User: The target is a DUF3846 domain-containing protein from Micromonospora: MTYLVIDPDGALHVRDRPPTLDAINAEVGDGGTDRVPLGVNARGFVNDVGHLAGLPRNVVGSLLLMCCGAAHQPYAGPVVVVGWDRHAWDGVEIRSLPPEVLEALRGLHTDIRTVVDGGVPRDRCDPLWVAQVREAAAFVAAADTPTITIRRGLPT

The starting design is a 90-residue minibinder: SVMAILEEIRKARKRITPGPILLKKDPNGRLYFSQDIRVIADGEIFDINVQLKLFPEITDSPEDEGKIQFHLNIFQSFLRNLLKFLRAGN

Co-folded model of the target and the binder:
Amino acid sequence: MTYLVIDPDGALHVRDRPPTLDAINAEVGDGGTDRVPLGVNARGFVNDVGHLAGLPRNVVGSLLLMCCGAAHQPYAGPVVVVGWDRHAWDGVEIRSLPPEVLEALRGLHTDIRTVVDGGVPRDRCDPLWVAQVREAAAFVAAADTPTITIRRGLPT
Amino acid sequence: SVMAILEEIRKARKRITPGPILLKKDPNGRLYFSQDIRVIADGEIFDINVQLKLFPEITDSPEDEGKIQFHLNIFQSFLRNLLKFLRAGN
Repeated sequence: MTYLVIDPDGALHVRDRPPTLDAINAEVGDGGTDRVPLGVNARGFVNDVGHLAGLPRNVVGSLLLMCCGAAHQPYAGPVVVVGWDRHAWDGVEIRSLPPEVLEALRGLHTDIRTVVDGGVPRDRCDPLWVAQVREAAAFVAAADTPTITIRRGLPT
Repeated sequence: SVMAILEEIRKARKRITPGPILLKKDPNGRLYFSQDIRVIADGEIFDINVQLKLFPEITDSPEDEGKIQFHLNIFQSFLRNLLKFLRAGN
């Protein structure tokens, strides 16, 4: 039973344990989970109030999610990636990552880390892809987080 | 603090009325998203404003539409998180 976690500093960890909702909640922290669609056979999870709570922006995790089809935006805090079976007969869709998906995600993570660190991946990256990832990384890192102001007052 | 007030609202019996998302310009011409949200919580009024400034080089011209959409995604995701947080205690 395996799933992935990408720390906000960009480090990837392979977890050798069942991807349950409790395990995912423990990874993403207080405040609950927000599901991030990644196509048909995987799902990302992040803290569902991470930006509001001031969790650090996860540049590498955001780029990985976006490369896998997630909405193009910064994501905050730890990023969890699990397998997904939308046709689960028992209604439990969360699965271990298939070995081939796990290997592909580890390779993608390596290539993203290389680009974020200012390099060029050794053996498979299209120069156009590298330029696009580099541009997205700069945008994800530099975009502001929304700000909140509150006026409290007497009923009018 | 802002988080302390949001926690106070979360715990209260409340009615939340979000206004429209607007794209505005500041006096220097910088684009920003803005949304007003009125909350009535245990008889007290809270007027919440959420803002997101876009990068200063982004204009409202057609060639910048993708960059504006990226910022709108950020803004809308944050608003979903905020509203989910406030409603979870209701």

How does it sit?

Expert: The binder's fourth strand pairs, backbone to backbone, with target residues T147 to G153. Its first helix rests on target L52, I148 and I150, while its second covers a surface including target H51, P74, F139 and P146. These structures, and every verdict on whether binding rises, falls or holds, are computed rather than measured.

User: What does R30->I + F78->L do?

Expert: It is far inferior by the score, so the start remains the parent sequence. In the second helix, binder F78 lies against target H51, L52, T145, P146 and I148; the smaller leucine reaches only P146. In the third strand, binder R30 loses its salt bridge to target D144. Poorer filling of the patch is a plausible cause, though this step does not separate the two losses.

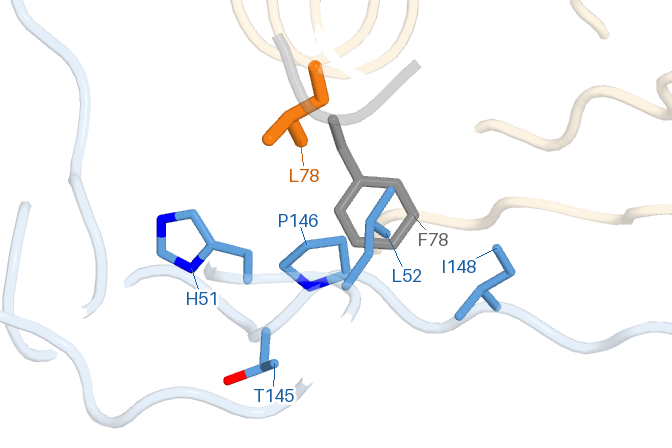
Binder F78->L beside target H51, L52, P146 and I148, with the old side chain gray, the new one orange and target residues blue. The close-ups each come from a single predicted structure, whose polar contacts are dashed; some don't hold up in repeat predictions, and the text doesn't count them.

User: And F46->I + Q51->N, in the fourth strand?

Expert: The score is about level, and the parent sequence stays. Binder F46 covers target I150 and R152, which isoleucine only grazes. Binder N51 keeps the backbone pairing with target T147 and adds another hydrogen bond to it. The replacements may be individually harmless or may offset each other.

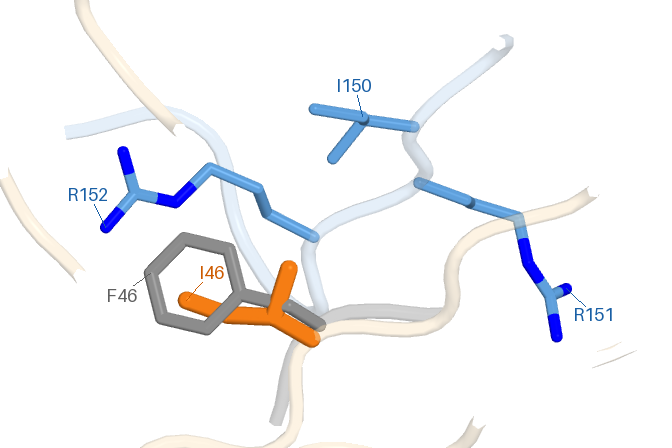
Binder F46->I beside target I150, R151 and R152.

User: What about I45->S + I74->Y?

Expert: This pair is superior by the score and becomes the parent sequence. In the second helix, binder I74 touches only target P74 and P146. Tyrosine also reaches target H51, Q73, F139 and A143, and hydrogen-bonds to the D144 backbone. Binder S45 keeps its strand pairing, trading contact with target P155 for another hydrogen bond to G153. A large ring with a polar tip seems to suit this site, but serine may share the credit.

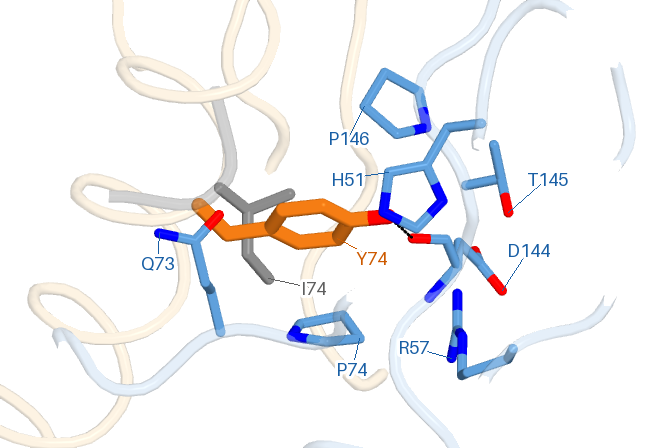
Binder I74->Y among target H51, Q73, P74, D144 and P146.

User: How does I5->V + F46->L fare?

Expert: It roughly ties with the parent sequence and is not kept. Binder V5, in the first helix, still meets target I150. Binder L46 holds target R152 but loses I150, suggesting again that this ring is dispensable.

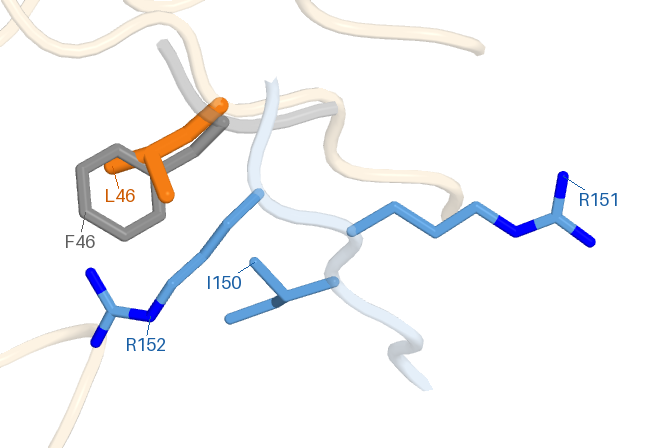
Binder F46->L near target I150, R151 and R152.

User: And E44->W + D47->W?

Expert: By the score little changes, so neither carries forward. Binder W44 exchanges a salt bridge with target R152 for packing along R152 to P155. Binder position 47 pairs with target R151 through the backbone, which tryptophan does just as aspartate does. The added bulk on the strand brings no net predicted benefit.

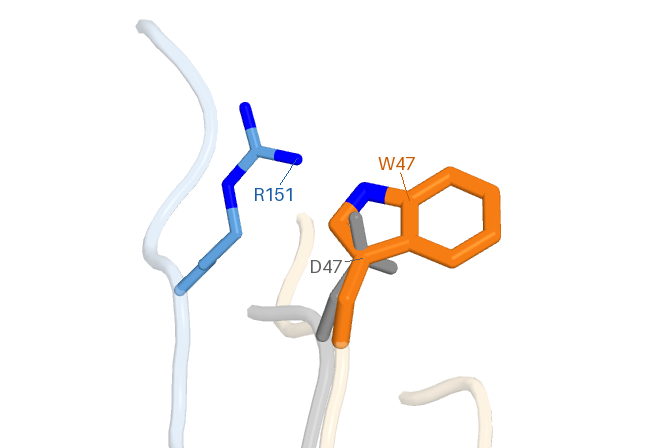
Binder D47->W opposite target R151.

User: What comes of G43->S + Q51->Y?

Expert: The result is far inferior by the score and is discarded. Binder G43 sits in a loop without lasting target contact, and Q51 pairs with target T147. The variant cannot be placed reliably on the target, so contacts offer no explanation. The loop may need glycine's flexibility, or tyrosine may crowd its neighbours, but both are guesses.

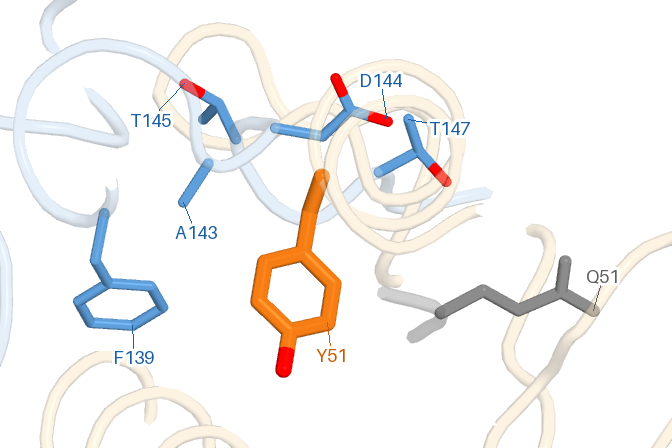
Binder Q51->Y, laid onto the parent sequence's pose, near target F139, A143, D144, T145 and T147.

User: What about R30->Q + E44->A?

Expert: The score is essentially unchanged, and the parent sequence stands. Both binder positions let go of the target, giving up salt bridges to its D144 and R152 respectively. Those charge pairs therefore appear optional, which points toward F78->L as the likelier cause of the drop in the first step.

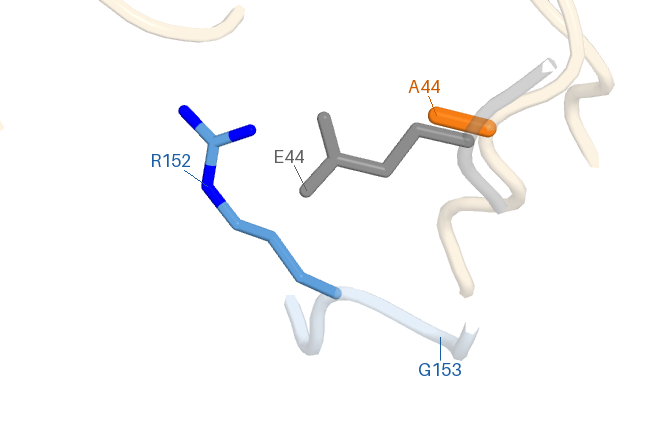
Binder E44->A beside target R152 and G153.

User: And E44->L + Q51->N?

Expert: It is comparable by the score and is not adopted. Binder L44 loses target R152, while N51 preserves the backbone bond to target T147. Asparagine, a shorter amide than glutamine, appears to be tolerated here.

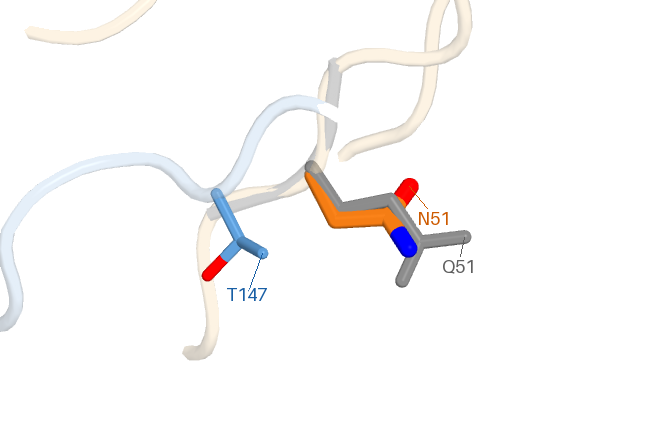
Binder Q51->N opposite target T147.

User: How about F55->Y + N81->Y?

Expert: By the score this is inferior, and both are dropped. In a binder loop, Y55 keeps phenylalanine's contacts with target F139, A142 and A143 and adds hydrogen bonds to the nearby target backbone. In the second helix, binder Y81 swaps a hydrogen bond to the backbone of target D48 for one to D34. The contacts do not explain the decline, though polar groups can cost more to strip of water than their new bonds repay.

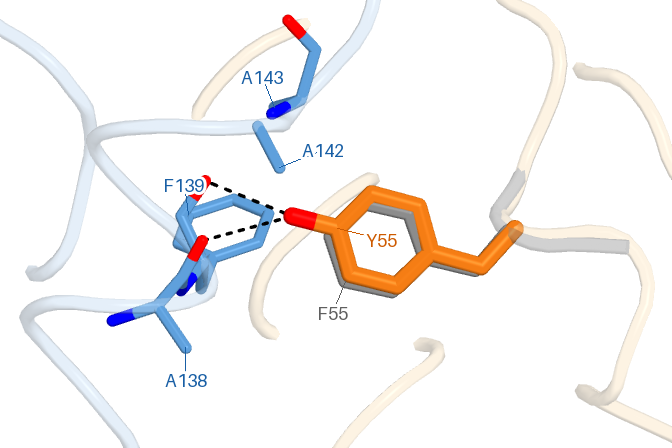
Binder F55->Y against target A138, F139, A142 and A143.

User: What does M3->H + K84->T give?

Expert: A design inferior by the score, so the parent sequence stays. Binder M3 only brushes target L52, and histidine makes no lasting contact. Binder K84, late in the second helix, forms a salt bridge with target D48, which the short, neutral threonine hardly reaches. That lost charge pair may matter, although it is not tested alone.

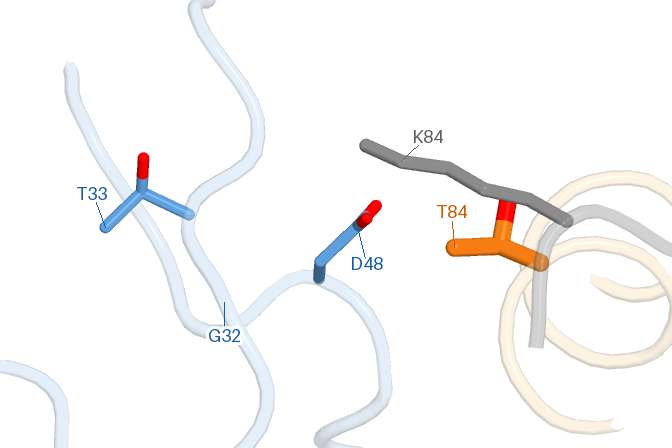
Binder K84->T near target G32, T33 and D48.

User: And F70->D + Y74->W?

Expert: The variant is superior by the score and becomes the parent sequence, with S45 retained. Binder W74 lies against target H51, Q73, P74 and P146 and still hydrogen-bonds to the D144 backbone, presumably through its ring NH, though tyrosine's contacts with F139 and A143 are gone. One helical turn away, binder D70 keeps target F139 but loses H72, and binder F75 now meets target P146. The broader ring may fit better, but either replacement could supply the gain.

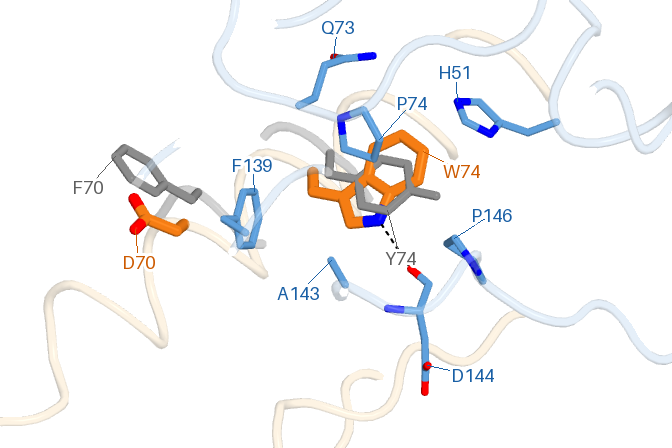
Binder F70->D + Y74->W among target H51, Q73, P74, F139, D144 and P146.

User: What about S45->W + S77->T?

Expert: This step proves inferior by the score and is set aside. Binder W45 keeps the backbone pairing with target G153 and spreads over R151 to P155. In the second helix, binder T77 retains serine's hydrogen bond to target Q73 and adds packing. These gains do not account for the result; an exposed tryptophan or threonine's weaker preference for helices might.

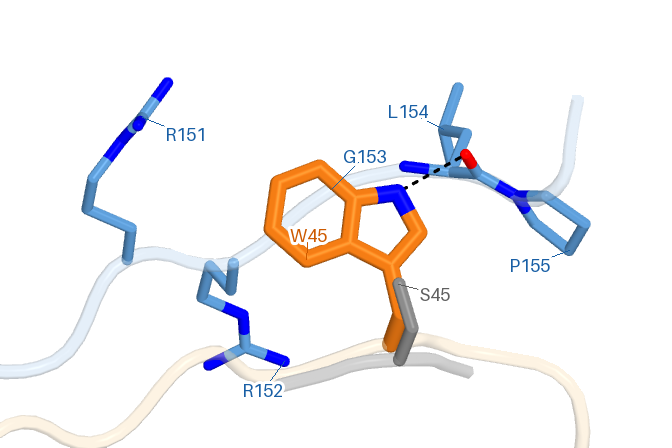
Binder S45->W along target R151 to P155.

User: How does V50->A + F85->H do?

Expert: It scores on a par with the parent sequence, which is retained. On the strand, binder A50 only skims target I148, where valine rests more fully. Near the end of the second helix, binder H85 touches target V49 as phenylalanine does. Some loss of hydrophobic character seems tolerable at these positions.

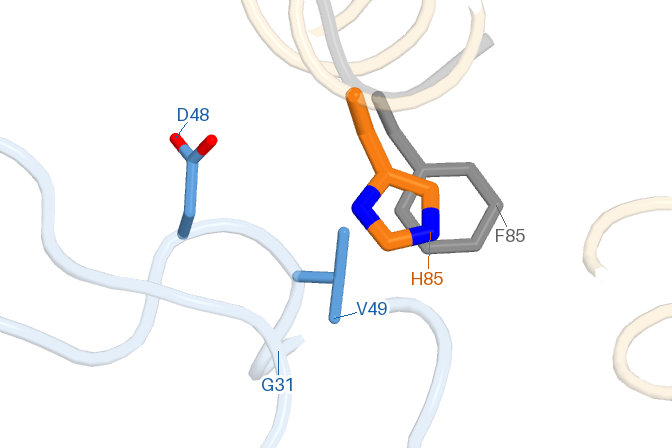
Binder F85->H near target G31, D48 and V49.

User: And N49->D + W74->A?

Expert: By the score it is far inferior, and it goes no further. Binder D49 preserves the strand pairing with target T149. Binder A74 touches only target Q73, losing H51, P74, P146 and the hydrogen bond to D144. Emptying that site is the likeliest cause, although the new charge at 49 could contribute.

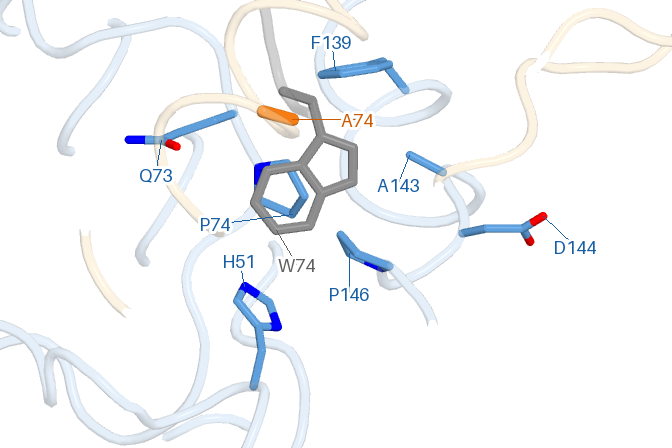
Binder W74->A among target H51, Q73, P74, D144 and P146.

User: What happens with I5->M + D47->W?

Expert: The score hardly moves, and neither is kept. Binder M5 takes over isoleucine's hydrophobic contact with target I150. Binder W47 again maintains the backbone bond to target R151, suggesting that this side chain matters little.

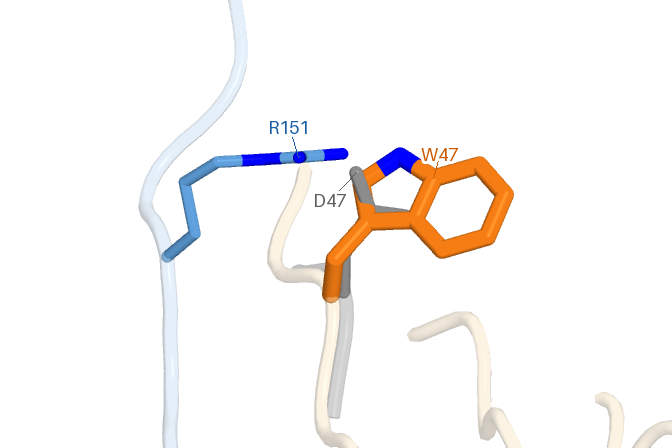
Binder D47->W beside target R151.

User: And M3->F + F75->M?

Expert: The two designs are about equal by the score, so the parent sequence holds. Binder F3 sits more fully on target L52 than methionine does, and binder M75 replaces phenylalanine against target P146. Both positions stay nonpolar, which may be why the exchange is tolerated.

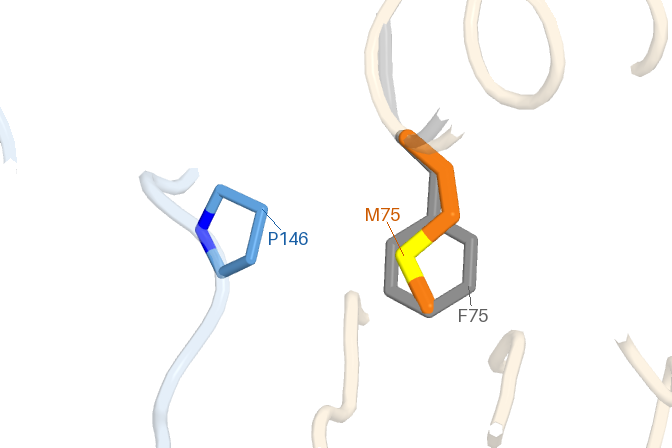
Binder F75->M against target P146.

User: Which design is best overall, and what does this target want?

Expert: The best carries I45->S + F70->D + I74->W. It is far superior to the start by the score, and its interface is predicted with confidence: SVMAILEEIRKARKRITPGPILLKKDPNGRLYFSQDIRVIADGESFDINVQLKLFPEITDSPEDEGKIQDHLNWFQSFLRNLLKFLRAGN

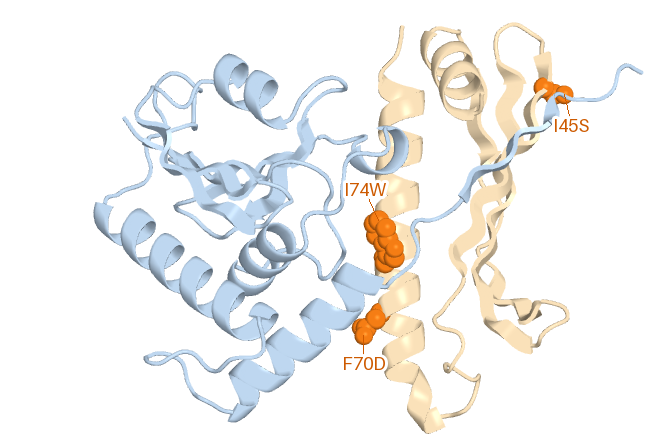
The whole final complex, with the target pale blue, the binder pale orange and the side chains that differ from the start as orange spheres.

The predictions favor a binder strand that pairs with target T147 to G153 through the backbone at positions 45, 47, 49 and 51, with nonpolar side chains nearby covering target I148 and I150. In the binder's second helix, they favor a large aromatic at 74 that can donate a hydrogen bond to the backbone of target D144, and phenylalanine at 78 over target H51, L52, P146 and I148. Since replacements come in pairs, these assignments are inferences.

Binder positions 5, 44, 46 and 47 accept varied side chains, and the salt bridges from 30 and 44 seem optional. The predictions argue most strongly against shrinking binder 74 or 78 and against G43->S + Q51->Y. They also lean toward keeping binder K84 and a nonpolar residue at 3, and away from tyrosines at 55 and 81 together or W45 with T77, where added contacts accompany weaker predicted binding.